The target is a GRAM domain-containing protein from Nitrososphaerota.

Target sequence: MISLKNGEKITKSFDAKSKLGNGILYITNLGIVFEAKMKGLILELPFTILRTFEAKKKNILLLSWDEPDKSQRFSLECKVEHAKAVENEIQLANQEFASKTSDF

Starting nanobody, numbered sequentially along the chain: EVQLVESGGGLVQPGGSLRLSCAASGFTISDYPMSWVRQAPGKGLEWIGRILILGRTDYNPSLKSLVTISRDNSKNTLYLQMNSLRAEDTATYYCARLRIEGGIPEYWGQGTTVTVSS

The two are predicted to dock like this:
Amino acid sequence: MISLKNGEKITKSFDAKSKLGNGILYITNLGIVFEAKMKGLILELPFTILRTFEAKKKNILLLSWDEPDKSQRFSLECKVEHAKAVENEIQLANQEFASKTSDF
Amino acid sequence: EVQLVESGGGLVQPGGSLRLSCAASGFTISDYPMSWVRQAPGKGLEWIGRILILGRTDYNPSLKSLVTISRDNSKNTLYLQMNSLRAEDTATYYCARLRIEGGIPEYWGQGTTVTVSS
């Protein structure tokens, strides 16, 4: 399990596989974190840079994000058991983040 | 243009402490994961640790008790605090900006040299 920083809460976690390796996809109140267990790789996608999170198939979740100083969008496909359920959980966390940080 | 400039190296006695700085320009330091790496004379690169976008830190287990990585976003600067220094900590110290995906160093500084000697 990833170490938590102050104010960070894990709301859900799922086994996941990607080109970065096999690991765990964490949904937090601040964003999405993928930890590749055998490689020690951690990809953090704060909701501020996360752009899409879409179930492409039953077991494929597509994540995309913008890098702040680049004009191109990057993406990662994650194999997860129930991609639509993961998408829904990300949507809930993303909406909660937006409601607490928005100036609407 | 992305630039990283390390500073704060020099001569320190065994048992001493030192804080290194890495001033970033051309990007906001809190938008990217950052790392410290060192190279002792005649040796290969040794990873020290990293700080991720959301502030999570991760260290080489052999150095974990001796080092602390932090950043000051208002100064756009990354820090490496080193304590209880020994002769084997003599090295050139580099900071690097990592790619968000995969954590591979993308930009490097020129390094700052630390010499631990009595």

Every structure and effect described here comes from a computed prediction of the interface, not from measurement.

The first variant carries R56H in CDR2, and its predicted binding is about the same. Arg56 forms salt bridges with the target's Glu8 and Glu44. Histidine gives these up but hydrogen-bonds to Glu8 and packs along the target's N-terminal stretch, which may compensate. The starting design remains the current lead.

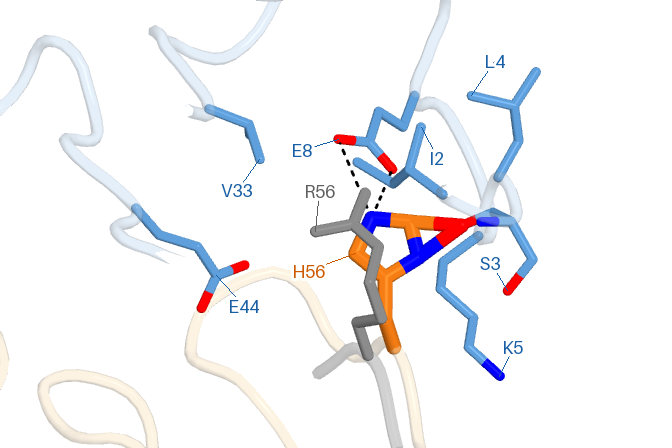
R56H, with the old side chain in gray, the new one in orange, and target residues including Ser3, Glu8 and Glu44 in blue. These views use one predicted model apiece and draw its polar contacts as dashes; a bond that most other predictions lack is treated as absent in the text.

Next door, G55E also leaves predicted binding level. Glycine and glutamate alike only graze the target's Lys5, so the added charge finds no steady partner, and Gly55 stays.

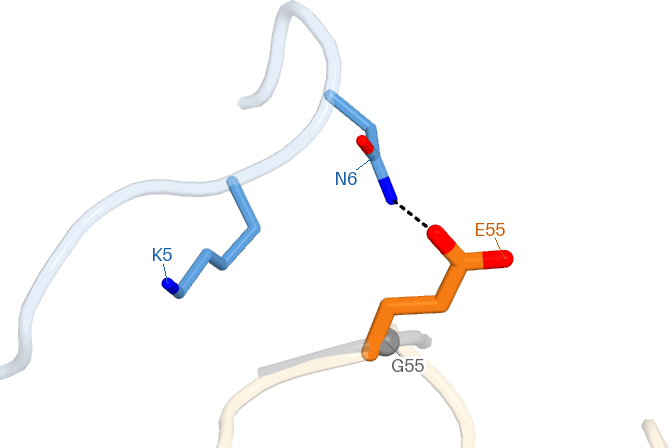
G55E beside the target's Lys5 and Asn6.

With E101W in CDR3, the nanobody is expected to be a weaker binder. Glu101 pairs with the target's Lys19 and rests against Leu20 and Trp65. The tryptophan variant cannot be placed reliably, perhaps because the ring is too bulky for this spot.

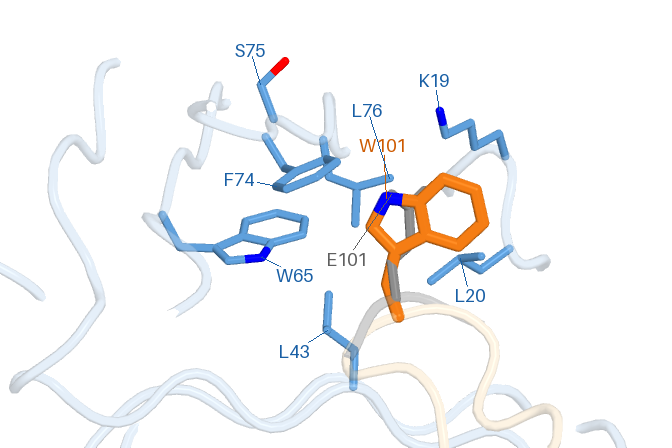
E101W near the target's Lys19, Leu20 and Trp65.

Combining R50N and I53Y in CDR2 brings a large predicted loss. In the current lead, Arg50 hydrogen-bonds to the backbone of the target's Gly40, while Ile53 makes a backbone hydrogen bond to Glu44 and leans on Pro46. The variant has no dependable pose, and either mutation could be responsible.

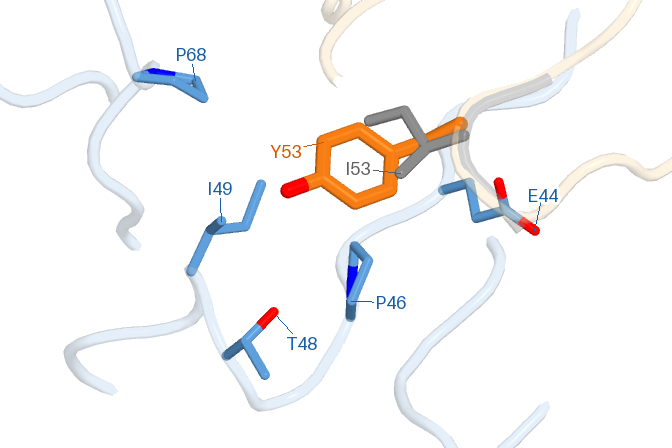
I53Y near the target's Glu44 and Pro46.

The variant with R56S and R99G is expected to be a much weaker binder, and its placement is uncertain. Serine cannot reproduce Arg56's salt bridges, whereas Arg99 only brushes the target's Phe74. That might implicate position 56, but histidine loses the same bridges without penalty, so the cause stays open.

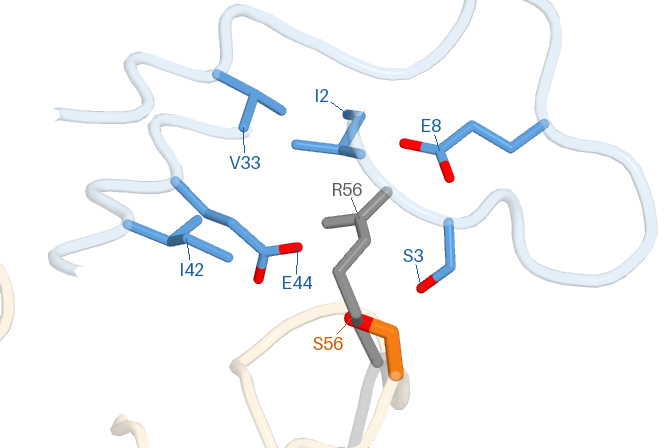
R56S laid onto the earlier design's pose, near the target's Ser3, Glu8 and Glu44.

E106T in CDR3 makes little predicted difference and is not kept. Glu106's salt bridge to the target's Lys70 disappears, and threonine makes no lasting contact. A new bridge between the binder's Arg99 and the target's Glu67 may offset this.

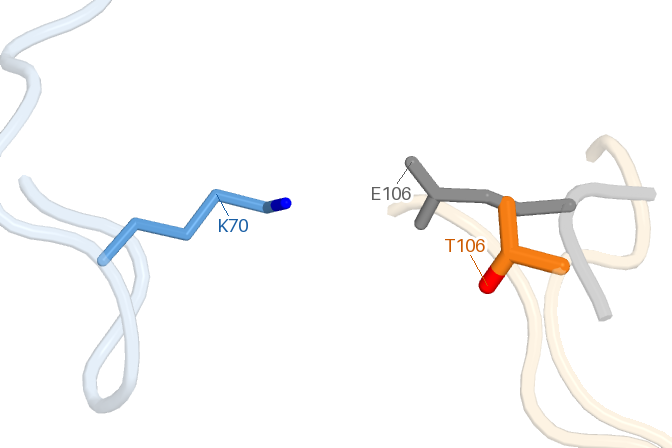
E106T beside the target's Lys70.

Shortening a CDR3 side chain with E101D is predicted to be neutral. Aspartate still touches the target's Trp65 but loses Leu20 and the salt bridge to Lys19, suggesting that this bridge is dispensable. The current lead keeps Glu101.

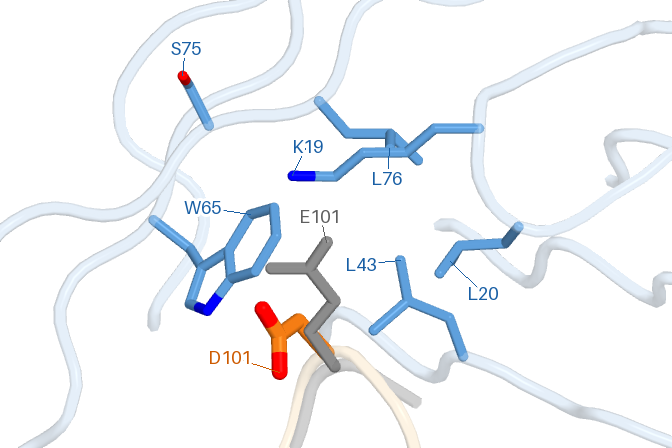
E101D near the target's Lys19, Leu20 and Trp65.

In CDR1, Y32W yields a predicted gain and becomes the current lead. Tyr32 lies against the target's Pro68 and Asp69 and hydrogen-bonds to the latter. Tryptophan gives up that bonding but spreads across the loop from Glu67 to Lys70, while the binder's Arg99 gains a salt bridge to Glu67. Broad coverage seems to be worth more here than hydrogen bonds, for which water can compete.

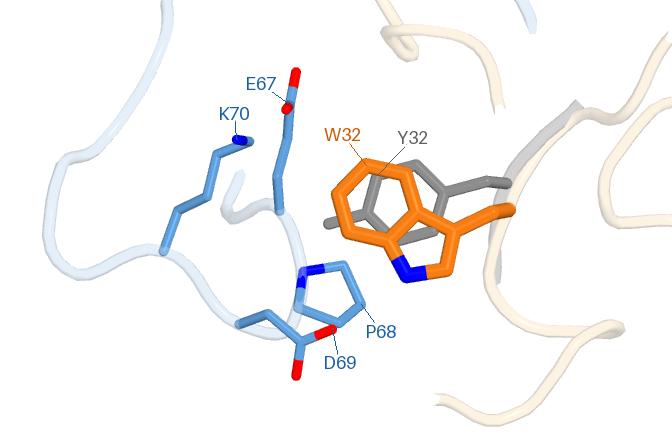
Y32W with the target's Glu67, Pro68, Asp69 and Lys70.

I100L in CDR3 produces a predicted loss. Isoleucine contacts the target's Ile49 and Glu67, but leucine keeps only Glu67, and the binder's neighbouring Glu101 loses touch with the target's Trp65. The two side chains are the same size, so where they branch probably matters.

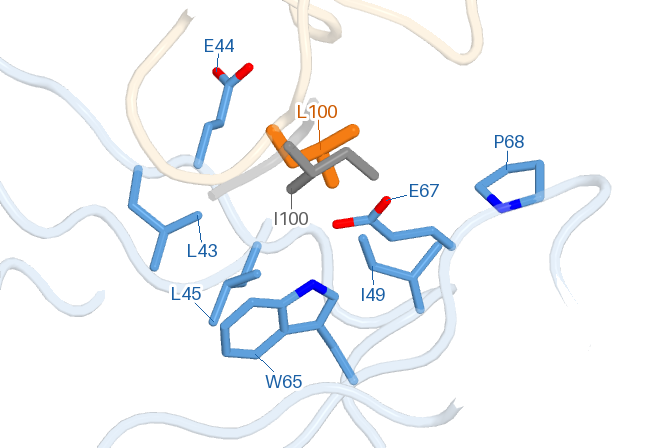
I100L near the target's Ile49, Trp65 and Glu67.

The CDR2 variant L52F is expected to be a stronger binder, and it takes over as the current lead. Both leucine and phenylalanine sit against Ile42 and Glu44 on a target strand. The ring may cover that surface more fully, though the unchanged contacts do not explain the gain.

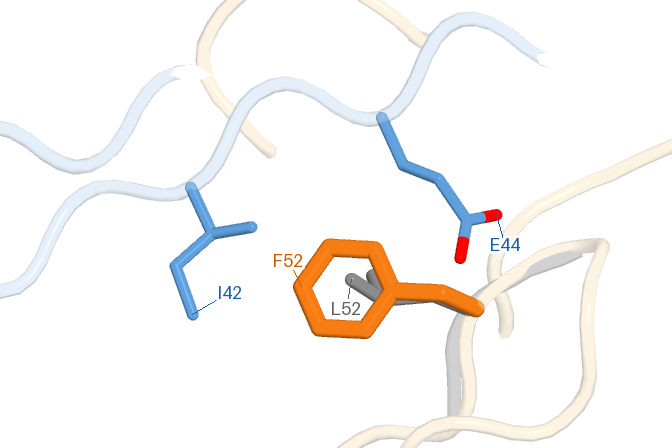
L52F beside the target's Ile42 and Glu44.

Predicted binding holds steady with G103N in CDR3. Glycine has no consistent contact, and asparagine merely skims the target's Leu41 and Ile42, so the mutation is left behind.

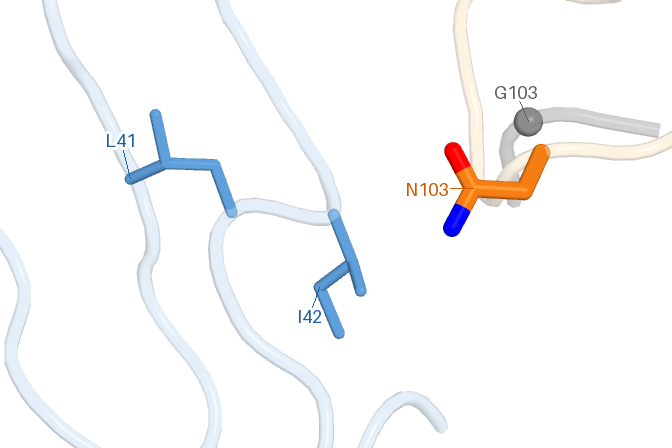
G103N beside the target's Leu41 and Ile42.

Together, L54N and E101D give a large predicted loss. The binder's Leu54 nestles against the target's Leu30, Glu44 and Pro46, and the variant has no reliable pose. Since E101D alone is neutral in an earlier background, the likelier cause is a polar asparagine on this partly hydrophobic patch.

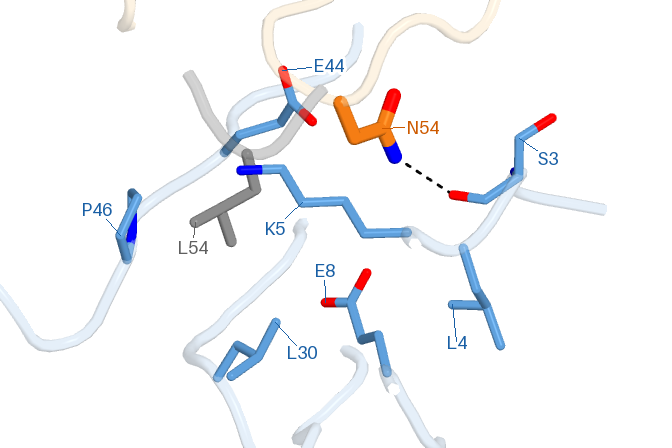
L54N near the target's Leu30, Glu44 and Pro46.

Pairing D31R in CDR1 with E101L in CDR3 brings a predicted gain, and both enter the current lead. Arg31 rests on the target's Pro68, just as aspartate does. Leu101 surrenders the bridge to the target's Lys19, keeps Leu20 and Trp65, and adds Leu43 and Leu76. Meanwhile, the binder's Arg50, Phe52 and Arg56 pick up contacts with the target's Leu41. A nonpolar side chain in a hydrophobic cluster is a plausible explanation, but neither mutation is tested alone.

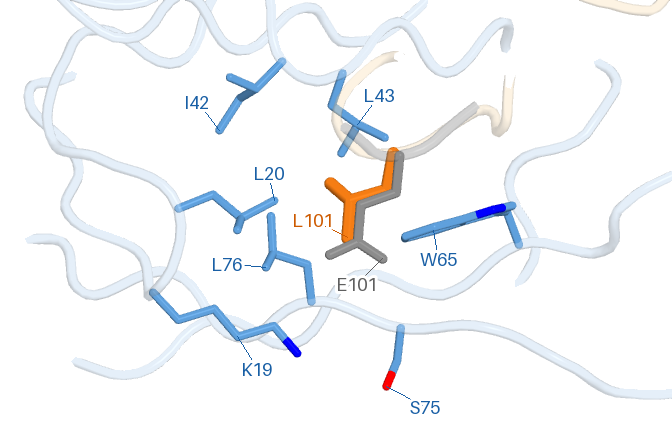
E101L among the target's Lys19, Leu20, Leu43, Trp65 and Leu76.

With F52N and I53R, the nanobody is expected to be a far weaker binder. Phe52 covers the target's Leu41 and Glu44, and Ile53 meets Pro46. Polar and charged replacements probably spoil this packing along the strand, although the variant's structure is too uncertain to show how.

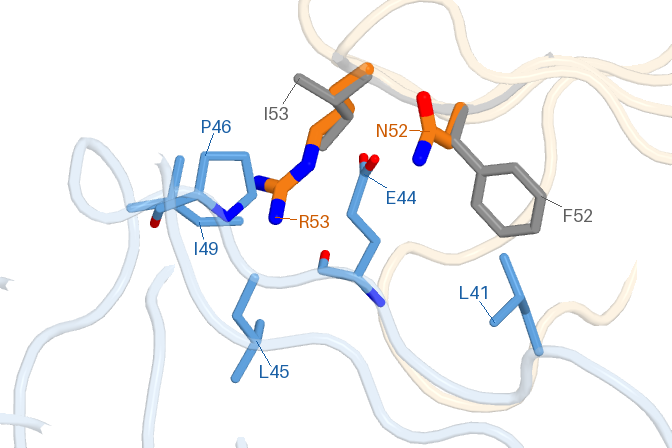
F52N and I53R laid onto the earlier design's pose, near the target's Leu41, Glu44 and Pro46.

L54F results in a large predicted loss. Phenylalanine retains leucine's contacts with the target's Leu30, Glu44 and Pro46 and even adds Val33. However, the binder's Arg50 and Phe52 shift off the target's Leu41, and its Gly55 loses a backbone hydrogen bond to the target's Lys5. The larger ring may gain its extra contact by displacing the rest of CDR2.

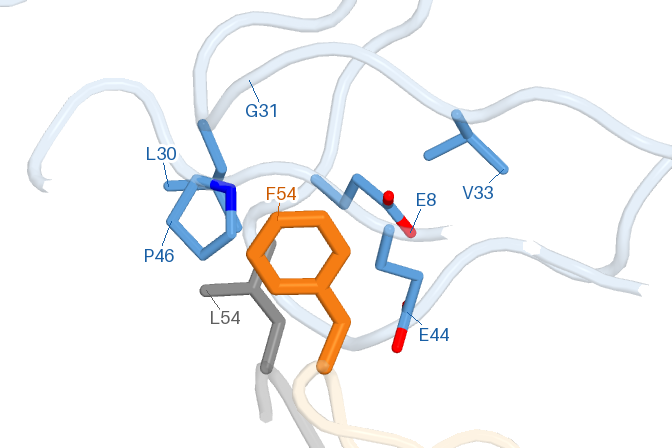
L54F among the target's Leu30, Val33, Glu44 and Pro46.

The L101V variant is expected to be a much weaker binder. Valine still meets the target's Leu20, Leu43 and Trp65 but falls short of Leu76, and CDR2 loses its contacts with the target's Leu41. Being hydrophobic is apparently not enough here without leucine's reach and shape.

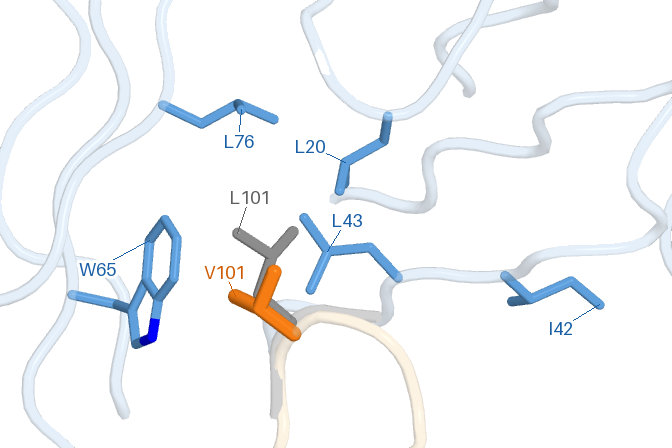
L101V among the target's Leu20, Leu43, Trp65 and Leu76.

Introducing F52V with L54H leads to a steep predicted loss. Valine removes the ring that lies on the target's Leu41 and Glu44, while histidine replaces the leucine facing Leu30 and Pro46 with something more polar. Either could disturb the packing, and there is no trustworthy pose to help separate them.

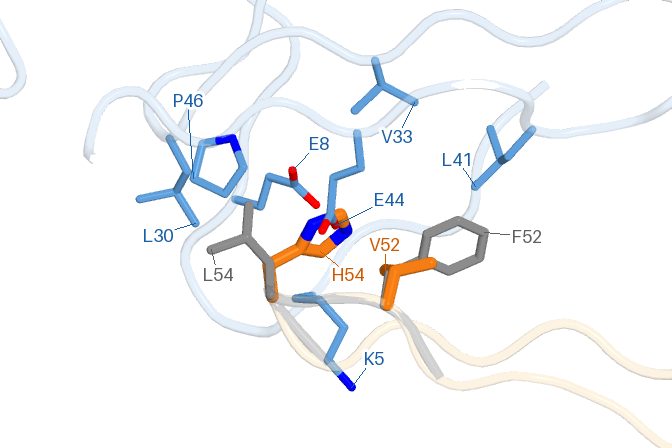
F52V and L54H laid onto the earlier design's pose, near the target's Leu30, Leu41, Glu44 and Pro46.

W32Y restores the original CDR1 residue, at a predicted loss. Tyrosine recovers its hydrogen bonds to the target's Asp69 but lacks tryptophan's contact with Glu67. This mirrors the earlier comparison and again suggests that covering the loop matters more than bonding to it.

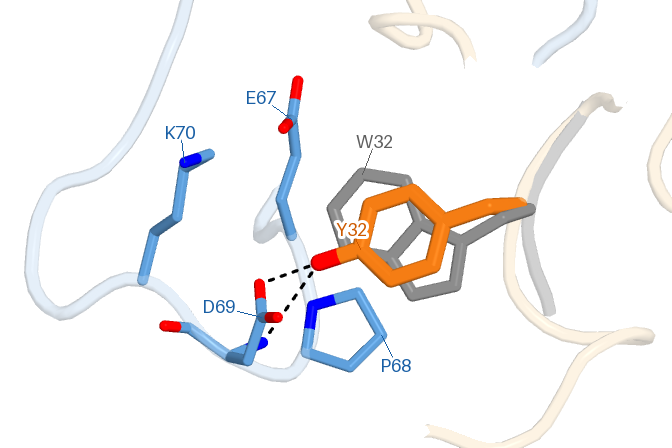
W32Y with the target's Glu67, Pro68, Asp69 and Lys70.

The best design overall carries D31R, Y32W, L52F and E101L, and is expected to be a much stronger binder than the starting nanobody.

Final sequence: EVQLVESGGGLVQPGGSLRLSCAASGFTISRWPMSWVRQAPGKGLEWIGRIFILGRTDYNPSLKSLVTISRDNSKNTLYLQMNSLRAEDTATYYCARLRILGGIPEYWGQGTTVTVSS

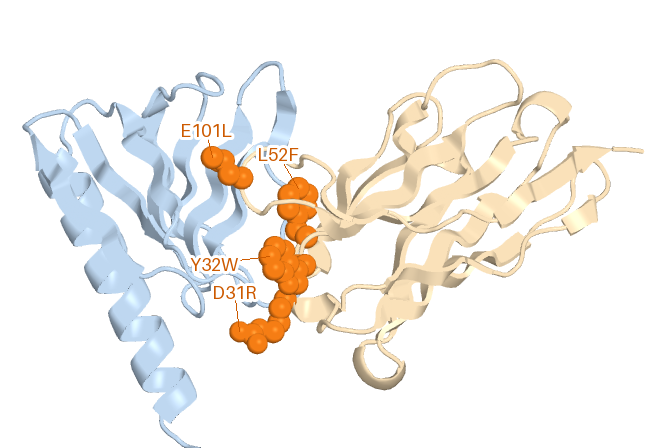
The final complex, with the target in pale blue, the binder in pale orange and the side chains that differ from the start as orange spheres.

Against this target, the predictions favor closely fitted nonpolar side chains bordered by charge pairs. In CDR1, that means a broad ring such as Trp32 over the target's loop around Pro68. In CDR2, Phe52, Ile53 and Leu54 follow the target strand from Leu41 to Pro46, supported by backbone hydrogen bonds. In CDR3, Ile100 meets the target's Ile49 and Trp65, and Leu101 reaches into the cluster of Leu20, Leu43, Trp65 and Leu76.

Around this core, the binder's Arg56 pairs with the target's Glu8 and Glu44, Arg97 with Asp69, Arg99 with Glu67, and Glu106 with Lys70. The bridges at binder positions 56 and 106 can be traded for other contacts with little predicted change, whereas the packing looks less forgiving. The predictions argue against leucine at 100, valine or tryptophan at 101, and phenylalanine at 54. They also disfavor polar or charged residues at 52 to 54, though that evidence comes only from paired mutations.